# An antibody Fv against Pseudonocardia ketohydroxyglutarate aldolase, mutation by mutation

A glycine sits in a short loop between two strands of ketohydroxyglutarate aldolase from Pseudonocardia. With no side chain in the way, its backbone is open to close approach and to hydrogen bonds from a binder. Nearby lie valines and leucines, with charged residues around the rest of the site.

Target sequence: MSTTGRLLVSVADGHVADDVARACAAAGLQVEKVLTGVGVVVGTCDDPDALRGVTGVAAVEPDREVHLDRDQPGPA

Starting antibody Fv: VH: QVQLVQSGAEVKKPGASVKVSCKAFGYTFTTGVIHWVRQAPGQGLEWVGWIHPYTGNTNYAQKFQGRVTMTRDTSISTAYMELSRLRSDDTAVYYCARHDLTENSVDIWGQGTMVTVSS VL: DIQMTQSPSSVSASVGDRVTIACRASESVEDDLNWYQQRPGKAPQLLIYAASSLQSGVPSRFSGSGSGTDFTLTINSLQPEDFATYYCQQLRYPPHTFGGGTKLEIK

Predicted complex (target, then binder):
């Protein structure tokens, strides 16, 4: 349910990935890696919505889709 | 379980276009960048470009700029590469490959699509 | 564009040998360097990512080292199934260029 999972932050066109990573860190992202070649910042954050307001962020998505009800095994 | 399955071989004449598809299975399509890489017969690997499926953002090698278009349809987990104004030196196997952004690895490759351009 | 220079272009070795393959980038790519194995008629397969991280399922006789501009792939005990062509690729800056390849032939 409430998981502090890894997030993928996509960098908007015309922005520098390292600059966006620093701005996201100031907004609470624990930066793990900056993938400059594909314009992505990888990290964790308790409040992903705060990242969506950061200049240069095109998207914030979970690393993996987690749907607790969908992933639960069915009855035997 | 995780795999990329590409469309079948194509034979084209110079001046035509080709569109190759790459369907993803077994992972969340929007979480990995799709690279396109080609290999002419007997030659090495050549990077064509990438598309980020979530945003639709692309980056193309300059030699293909203006002739290549990469798109995706997230509803069917499929990436596409279209190459126009084909010439004989575009004859190659075209691969798609997933860039796992979490691990920073390019770990899953499609089987390749042979595109032959001949008069 | 970052040029990736791979050497040697071919090598012939015996089962049990230690083989090294070098890859040099024209400017620093930090650790954003992958190694691939490509068997004839097949797609490339990832061996090493991030310069030195072994991909799941790849035998431990493969190892990668280096950072910045100079990288090495090592096979410590060559096996018959290692006959293939090996490529490096930098992932730091587009275009994400490949080395020219090293064809490994088993004597």

Every structure and binding outcome here comes from computation, and none from experiment. HC and LC mark the binder's heavy and light chains, and numbering runs sequentially along each chain, without an antibody numbering scheme.

In the starting model, that glycine, target G37, makes backbone hydrogen bonds with HC W50 and LC H96. Its neighbor V38 meets HC V33, W50 and H99, while HC L101 rests against target L8, L35 and V40. Each trial modifies the running best and is compared with it.

## Trial 1: HC H99V

With HC H99V, the Fv is predicted to bind far worse. The histidine, in CDR-H3, lies against target V38. The valine variant yields no reliable bound structure, so its contacts cannot be read. A short, branched side chain may fail to fill the space beside V38 or to support the loop as the ring does. The starting design remains the running best.

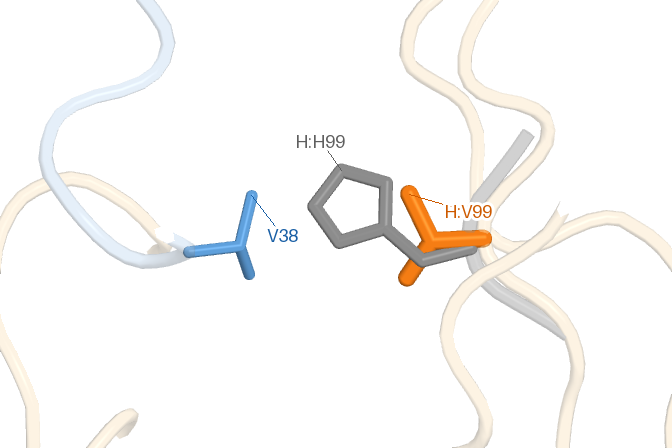
HC H99V is laid onto the earlier design's pose beside target V38, with the old side chain gray, the new one orange and the target blue. These views use one predicted model apiece and draw its polar contacts as dashes; the text follows the consensus of the predictions, so the two can differ.

## Trial 2: HC N57R

HC N57R is expected to help. The asparagine, in CDR-H2, only grazes target V11 and D13, whereas arginine forms a salt bridge with D13. Its greater reach and positive charge plausibly suit this acidic loop, though one comparison cannot separate those properties. HC R57 is carried forward in the new running best.

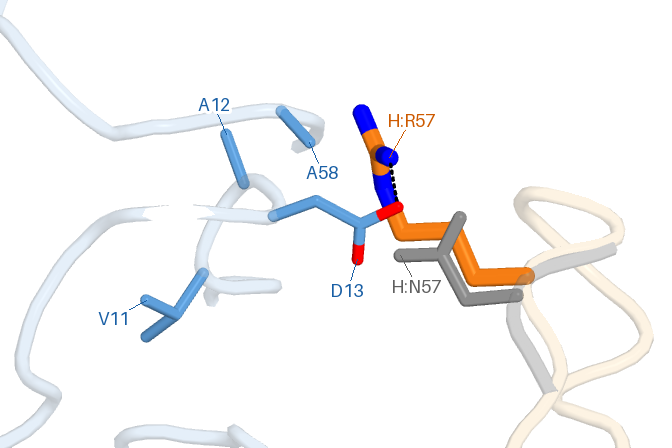
HC N57R is shown with target V11, A12, D13 and A58.

## Trial 3: HC T28H and HC L101F

Together, HC T28H and HC L101F are expected to hurt a great deal. In CDR-H1, the threonine scarcely reaches target R64, while histidine lies against R64 and E65 and hydrogen bonds to E65. In CDR-H3, phenylalanine keeps the leucine's contacts with target L8, L35 and V40 and adds V38.

Elsewhere, however, HC T102 leaves target R6, and LC R92 loses its backbone hydrogen bond to target T36. The larger ring may push its neighbors out of position, but the loss cannot be assigned to either mutation alone. Neither is kept.

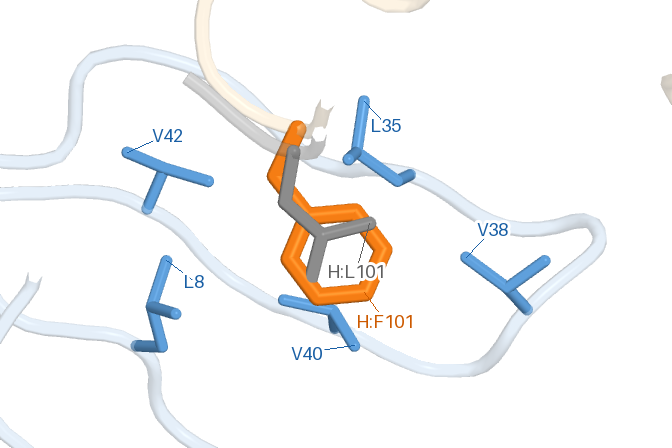
HC L101F appears among target L8, L35, V38, V40 and V42.

## Trial 4: HC R57L

HC R57L leaves predicted binding about the same. The salt bridge to target D13 disappears, and leucine merely brushes target V11, A12, D13 and A58. The bridge therefore seems dispensable. Perhaps light nonpolar contact compensates, since an exposed salt bridge competes with water and often gives little net gain. The running best retains arginine.

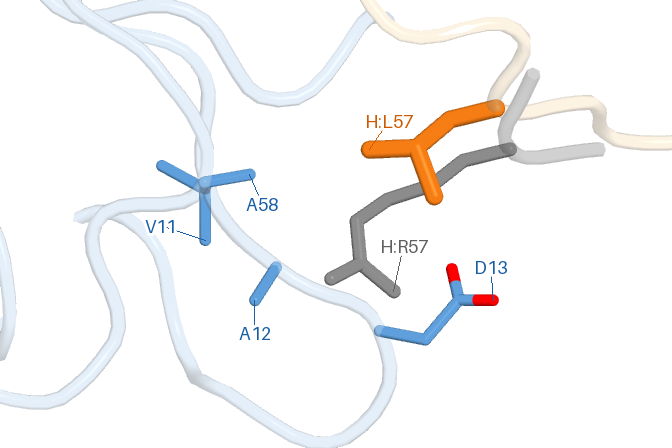
HC R57L is drawn beside target V11, A12, D13 and A58.

## Trial 5: HC V33E

The HC V33E variant is predicted to bind far worse. This CDR-H1 valine normally sits against target V38, and with glutamate no dependable pose emerges. A likely cause is the cost of stripping water from a carboxylate next to a hydrophobic side chain that offers it no partner. Valine stays.

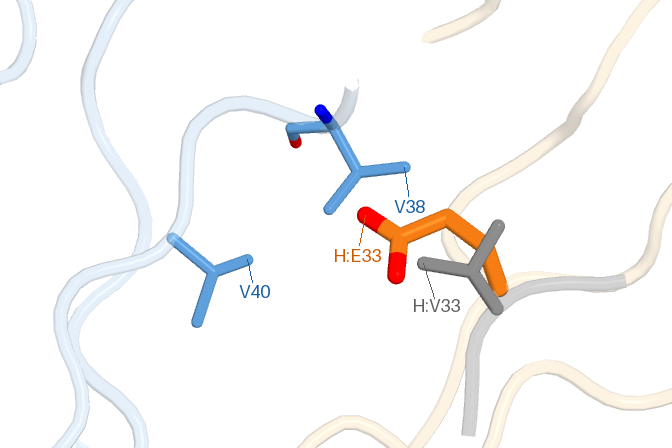
HC V33E is shown near target V38 and V40.

## Trial 6: HC R57K

HC R57K is expected to make little difference. Lysine, also long and positive, preserves the salt bridge with target D13. At target T36, contact from LC Y93 appears as the backbone hydrogen bond from LC R92 is lost. The two basic residues look interchangeable here, and the running best is unchanged.

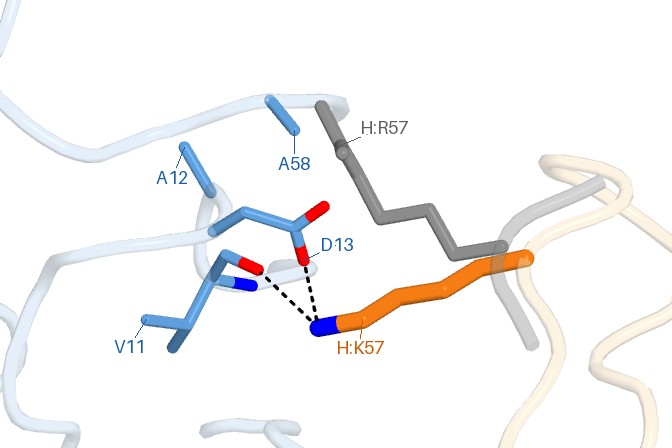
Target V11, A12, D13 and A58 accompany HC R57K in this view.

## Trial 7: HC T28H and HC R57H

Combining HC T28H with HC R57H gives a design predicted to bind worse. HC H28 settles against target R64 and V66, where threonine only skims R64. HC H57 gives up the salt bridge for faint contact with target V11, A12, D13 and A58.

Histidine is shorter than arginine and mostly neutral, but leucine loses the same bridge without penalty. The contacts thus do not reveal which mutation is responsible, and both are dropped.

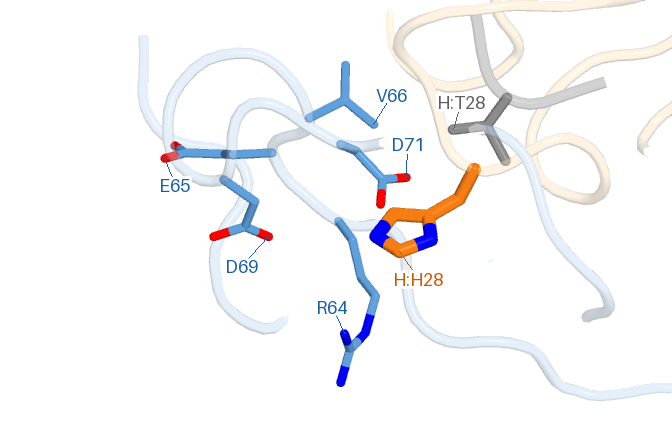
HC T28H is shown with target R64, E65, V66, D69 and D71.

## Trial 8: HC R57I and HC L101F

The pairing of HC R57I and HC L101F is expected to hurt. Isoleucine trades the salt bridge with target D13 for contact with A12. Phenylalanine again adds target V38 to the leucine's partners, and HC T102 again parts from target R6.

That repeated loss suggests the ring disturbs its CDR-H3 neighbor. This remains an inference, because a second mutation accompanies phenylalanine both times. The running best keeps HC R57 and L101.

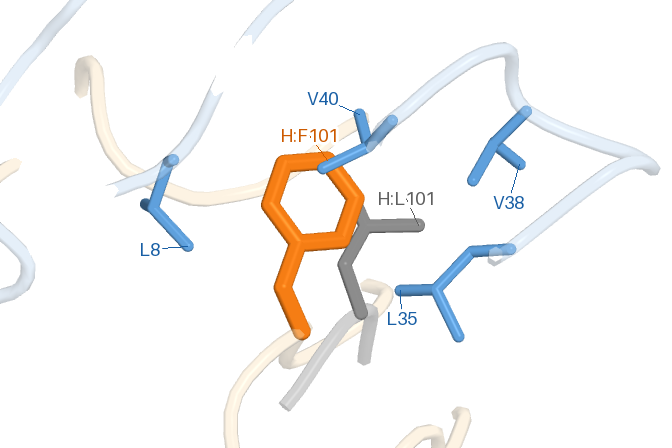
HC L101F is drawn with target L8, L35, V38 and V40.

## Trial 9: HC R57E

With HC R57E, the design is predicted to bind worse. Glutamate puts a negative charge close to target D13, replacing a salt bridge with probable repulsion. Since lysine and leucine both roughly match arginine, avoiding a like charge appears to matter more here than supplying an opposite one. Arginine is retained.

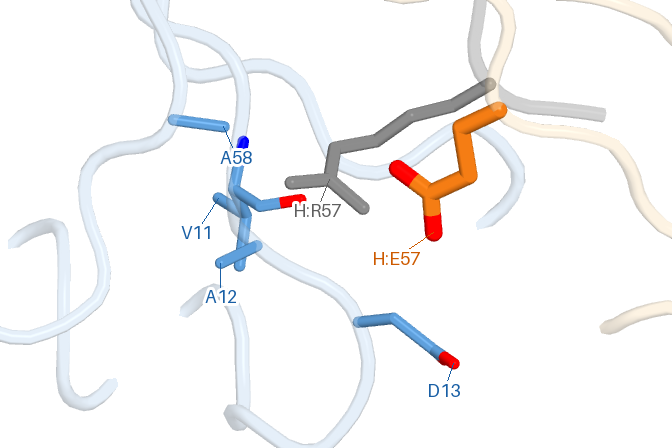
HC R57E appears alongside target V11, A12, D13 and A58.

## Trial 10: HC V33Y

HC V33Y is expected to hurt severely. Valine fits against target V38, but the tyrosine variant cannot be placed on the target with confidence. Tyrosine is uncharged, so crowding is the more likely problem. Taken with the glutamate result, this suggests a position suited to a small hydrophobic side chain. The mutation is discarded.

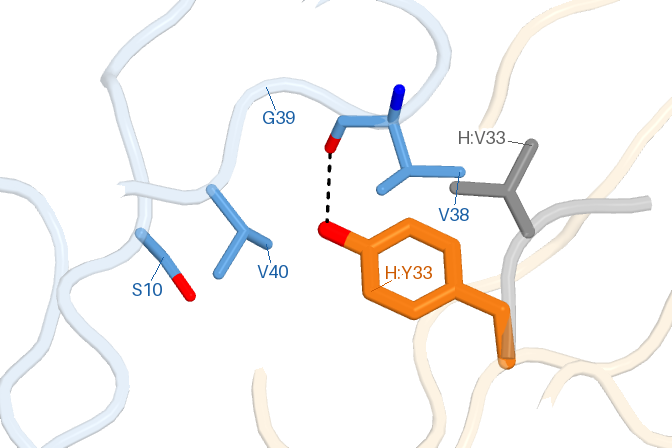
HC V33Y is shown with target S10, V38, G39 and V40.

## Trial 11: HC W50S

An Fv carrying HC W50S is predicted to bind far worse. The CDR-H2 tryptophan hydrogen bonds to the backbone of target G37 and leans on V38, while serine makes no lasting target contact. LC D31 and D32 gain salt bridges to target K33, but backbone hydrogen bonds are lost between HC T102 and target K33 and between LC R92 and target T36.

An indole combines a broad nonpolar face with a hydrogen bond donor, and charge pairs elsewhere apparently cannot replace it. Tryptophan stays.

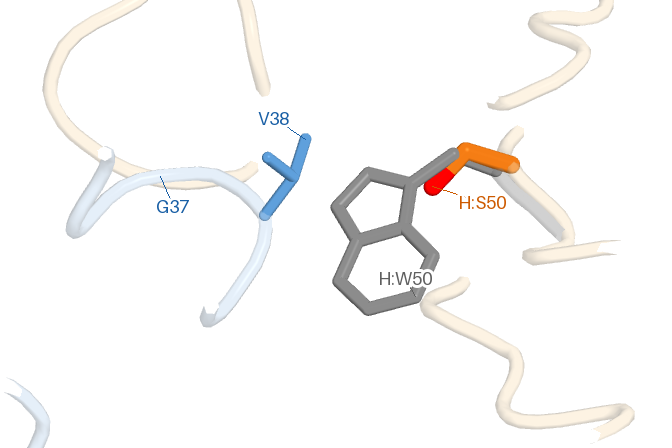
HC W50S is drawn next to target G37 and V38.

## Trial 12: HC T31H

HC T31H is expected to hurt. In the running best, this CDR-H1 threonine touches target L8. Histidine instead contacts target D63 and R64 and hydrogen bonds to the D63 backbone. HC H52 also gains a hydrogen bond to the backbone of target V38, and LC Y93 meets target T36 as LC R92 loses its backbone bond there.

The new polar contacts may not repay the loss of hydrophobic contact with L8. Threonine is kept.

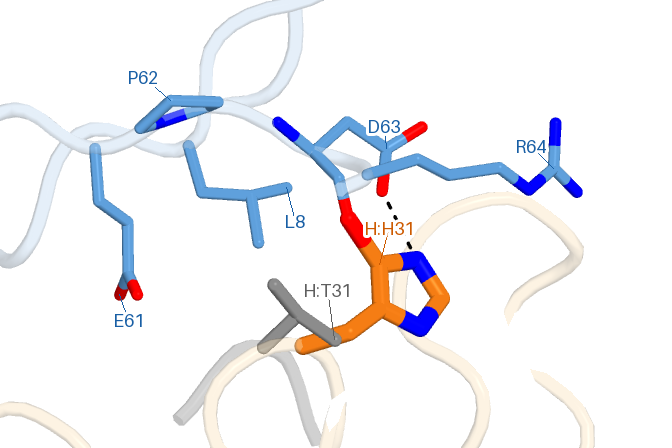
HC T31H appears with target L8, E61, P62, D63 and R64.

## Trial 13: HC H52N

The HC H52N variant is predicted to bind better. Both histidine and asparagine hydrogen bond from CDR-H2 to target S10, on a strand. The visible difference is nearby, where HC R57 now also presses against target D13. The smaller amide may keep the hydrogen bond while letting the loop settle more closely. HC N52 joins R57 in the running best.

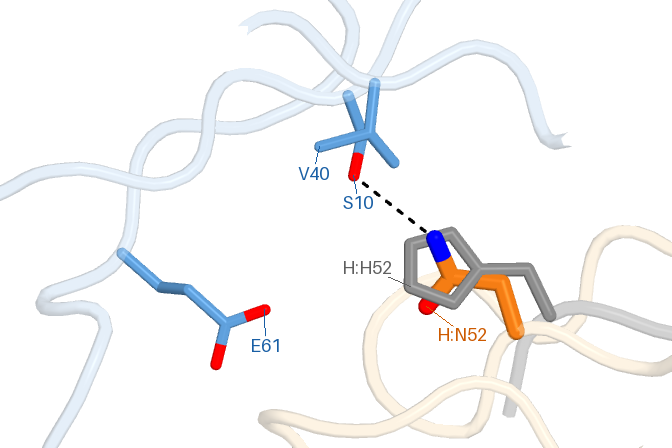
HC H52N is shown beside target S10, V40 and E61.

## Trial 14: HC Y27R and HC N104R

Introducing HC Y27R and HC N104R together is expected to hurt greatly. The CDR-H1 tyrosine has no stable target contact, and its replacement only grazes target R64 and D69. In CDR-H3, arginine keeps the asparagine's contacts with target K33 and L35 but brings positive charge close to that lysine.

HC L101 gains contact with target V38, yet HC T30 loses its hydrogen bond to target E61 and HC T31 leaves target L8 and D63. Repulsion at K33, a displaced CDR-H1 or both could be responsible. Neither mutation is carried forward.

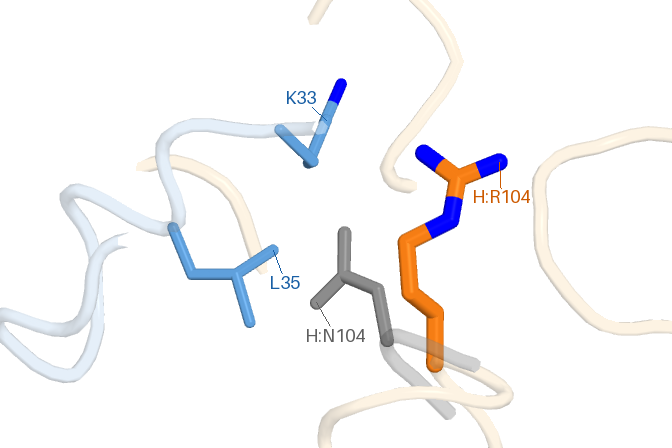
HC N104R is drawn with target K33 and L35.

## Trial 15: HC Y54L and HC D100H

With HC Y54L and HC D100H, the Fv is predicted to bind better. Leucine in CDR-H2 covers target A59 and E61, as tyrosine does. In CDR-H3, an aspartate with no consistent target contact becomes a histidine that hydrogen bonds to target E65. HC T31 loses contact with target D63.

Exchanging a negative charge for a hydrogen bond partner near a glutamate is a plausible benefit, but leucine may contribute too. Both mutations enter the running best.

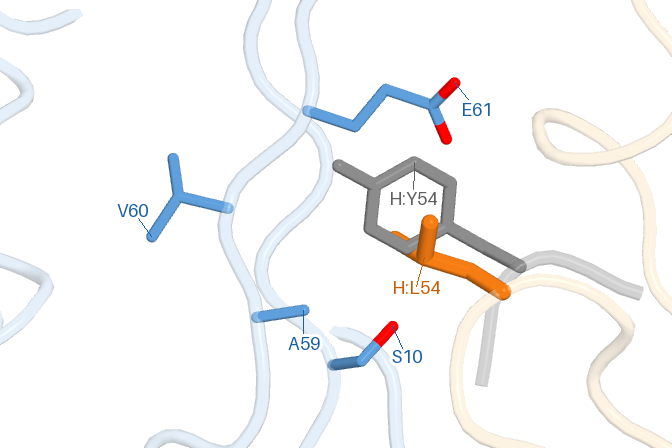
HC Y54L is shown with target S10, A59, V60 and E61.

## Trial 16: HC T28V and LC R92K

Predicted binding is essentially unchanged by HC T28V with LC R92K. Valine rests on target R64, where threonine only brushes E61 and R64. In CDR-L3, lysine keeps the arginine's hydrogen bond with target G37. That bond joins backbone to backbone, which probably explains why it survives a change of side chain. The running best stands.

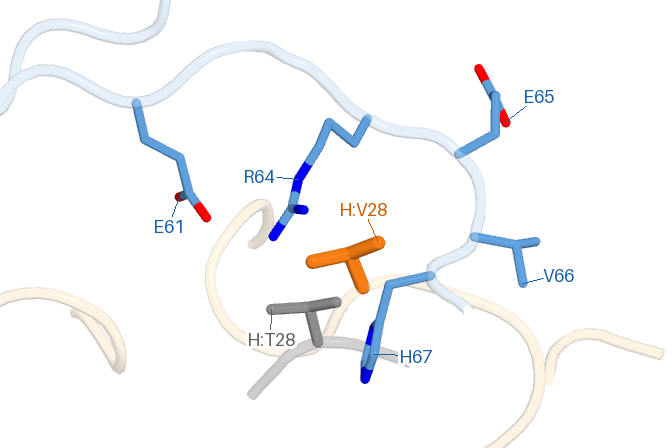
HC T28V appears with target E61, R64, E65, V66 and H67.

## Trial 17: HC L54E

HC L54E is expected to be roughly neutral. Glutamate retains the leucine's contacts with target A59 and E61, despite placing like charge near E61, and HC T55 gains contact with target A58. Water may screen the carboxylates, or the added contact may offset their repulsion. Leucine remains in the running best.

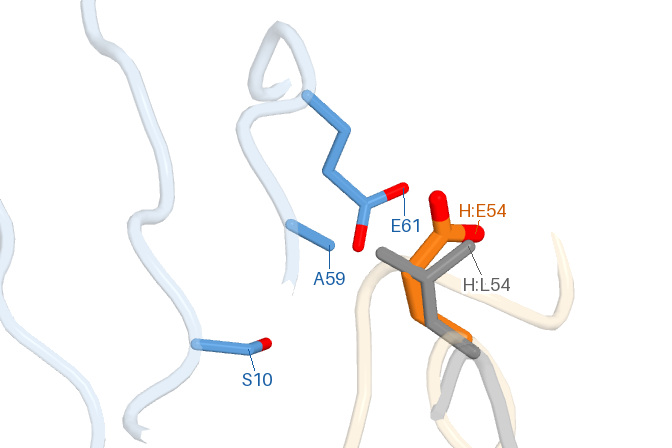
HC L54E is drawn beside target S10, A59 and E61.

## The overall best design

The best design is the one from trial 15, carrying HC H52N, Y54L, N57R and D100H. It is predicted to bind far better than the start, and its interface is modelled with confidence.

Final sequence: VH: QVQLVQSGAEVKKPGASVKVSCKAFGYTFTTGVIHWVRQAPGQGLEWVGWINPLTGRTNYAQKFQGRVTMTRDTSISTAYMELSRLRSDDTAVYYCARHHLTENSVDIWGQGTMVTVSS VL: DIQMTQSPSSVSASVGDRVTIACRASESVEDDLNWYQQRPGKAPQLLIYAASSLQSGVPSRFSGSGSGTDFTLTINSLQPEDFATYYCQQLRYPPHTFGGGTKLEIK

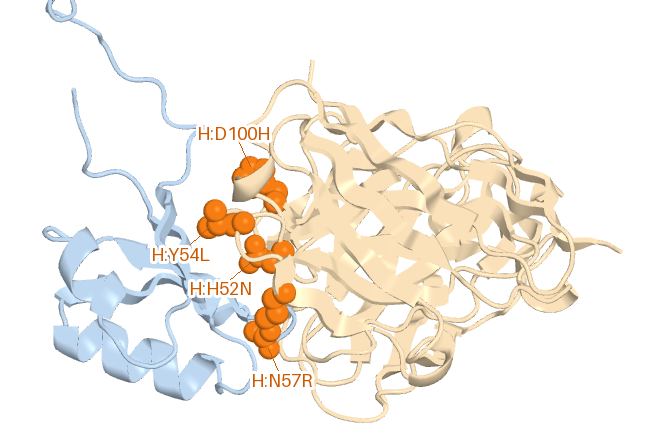
The whole final complex shows the target in pale blue and the binder in pale orange, with side chains that differ from the start as orange spheres.

## What this target wants from a binder

Above all, the predictions favor a close fit around target G37 and V38. That means a small hydrophobic residue at HC 33, tryptophan at HC 50 and histidine at HC 99, where every substitution tried is expected to hurt greatly. LC P94, LC H96 and the backbone of LC 92 complete the modelled contact with the glycine.

On the hydrophobic patch of target L8, L35 and V40, the predictions favor threonine at HC 31 and, less certainly, leucine at HC 101. Toward the polar edges they favor asparagine at HC 52 for target S10, and arginine at HC 57 near target D13, with lysine or leucine doing about as well. Histidine at HC 100, facing target E65, is favored jointly with leucine at HC 54, a position that also tolerates glutamate.

The predictions argue against negative charge or bulk at HC 33, smaller side chains at HC 50 and 99, and an acid at HC 57. Phenylalanine at HC 101 and arginine at HC 104 also look risky, although each appears only in paired mutations. Added contacts alone are a poor guide, as the favored designs make their changes at the edges while preserving the fit around the glycine loop.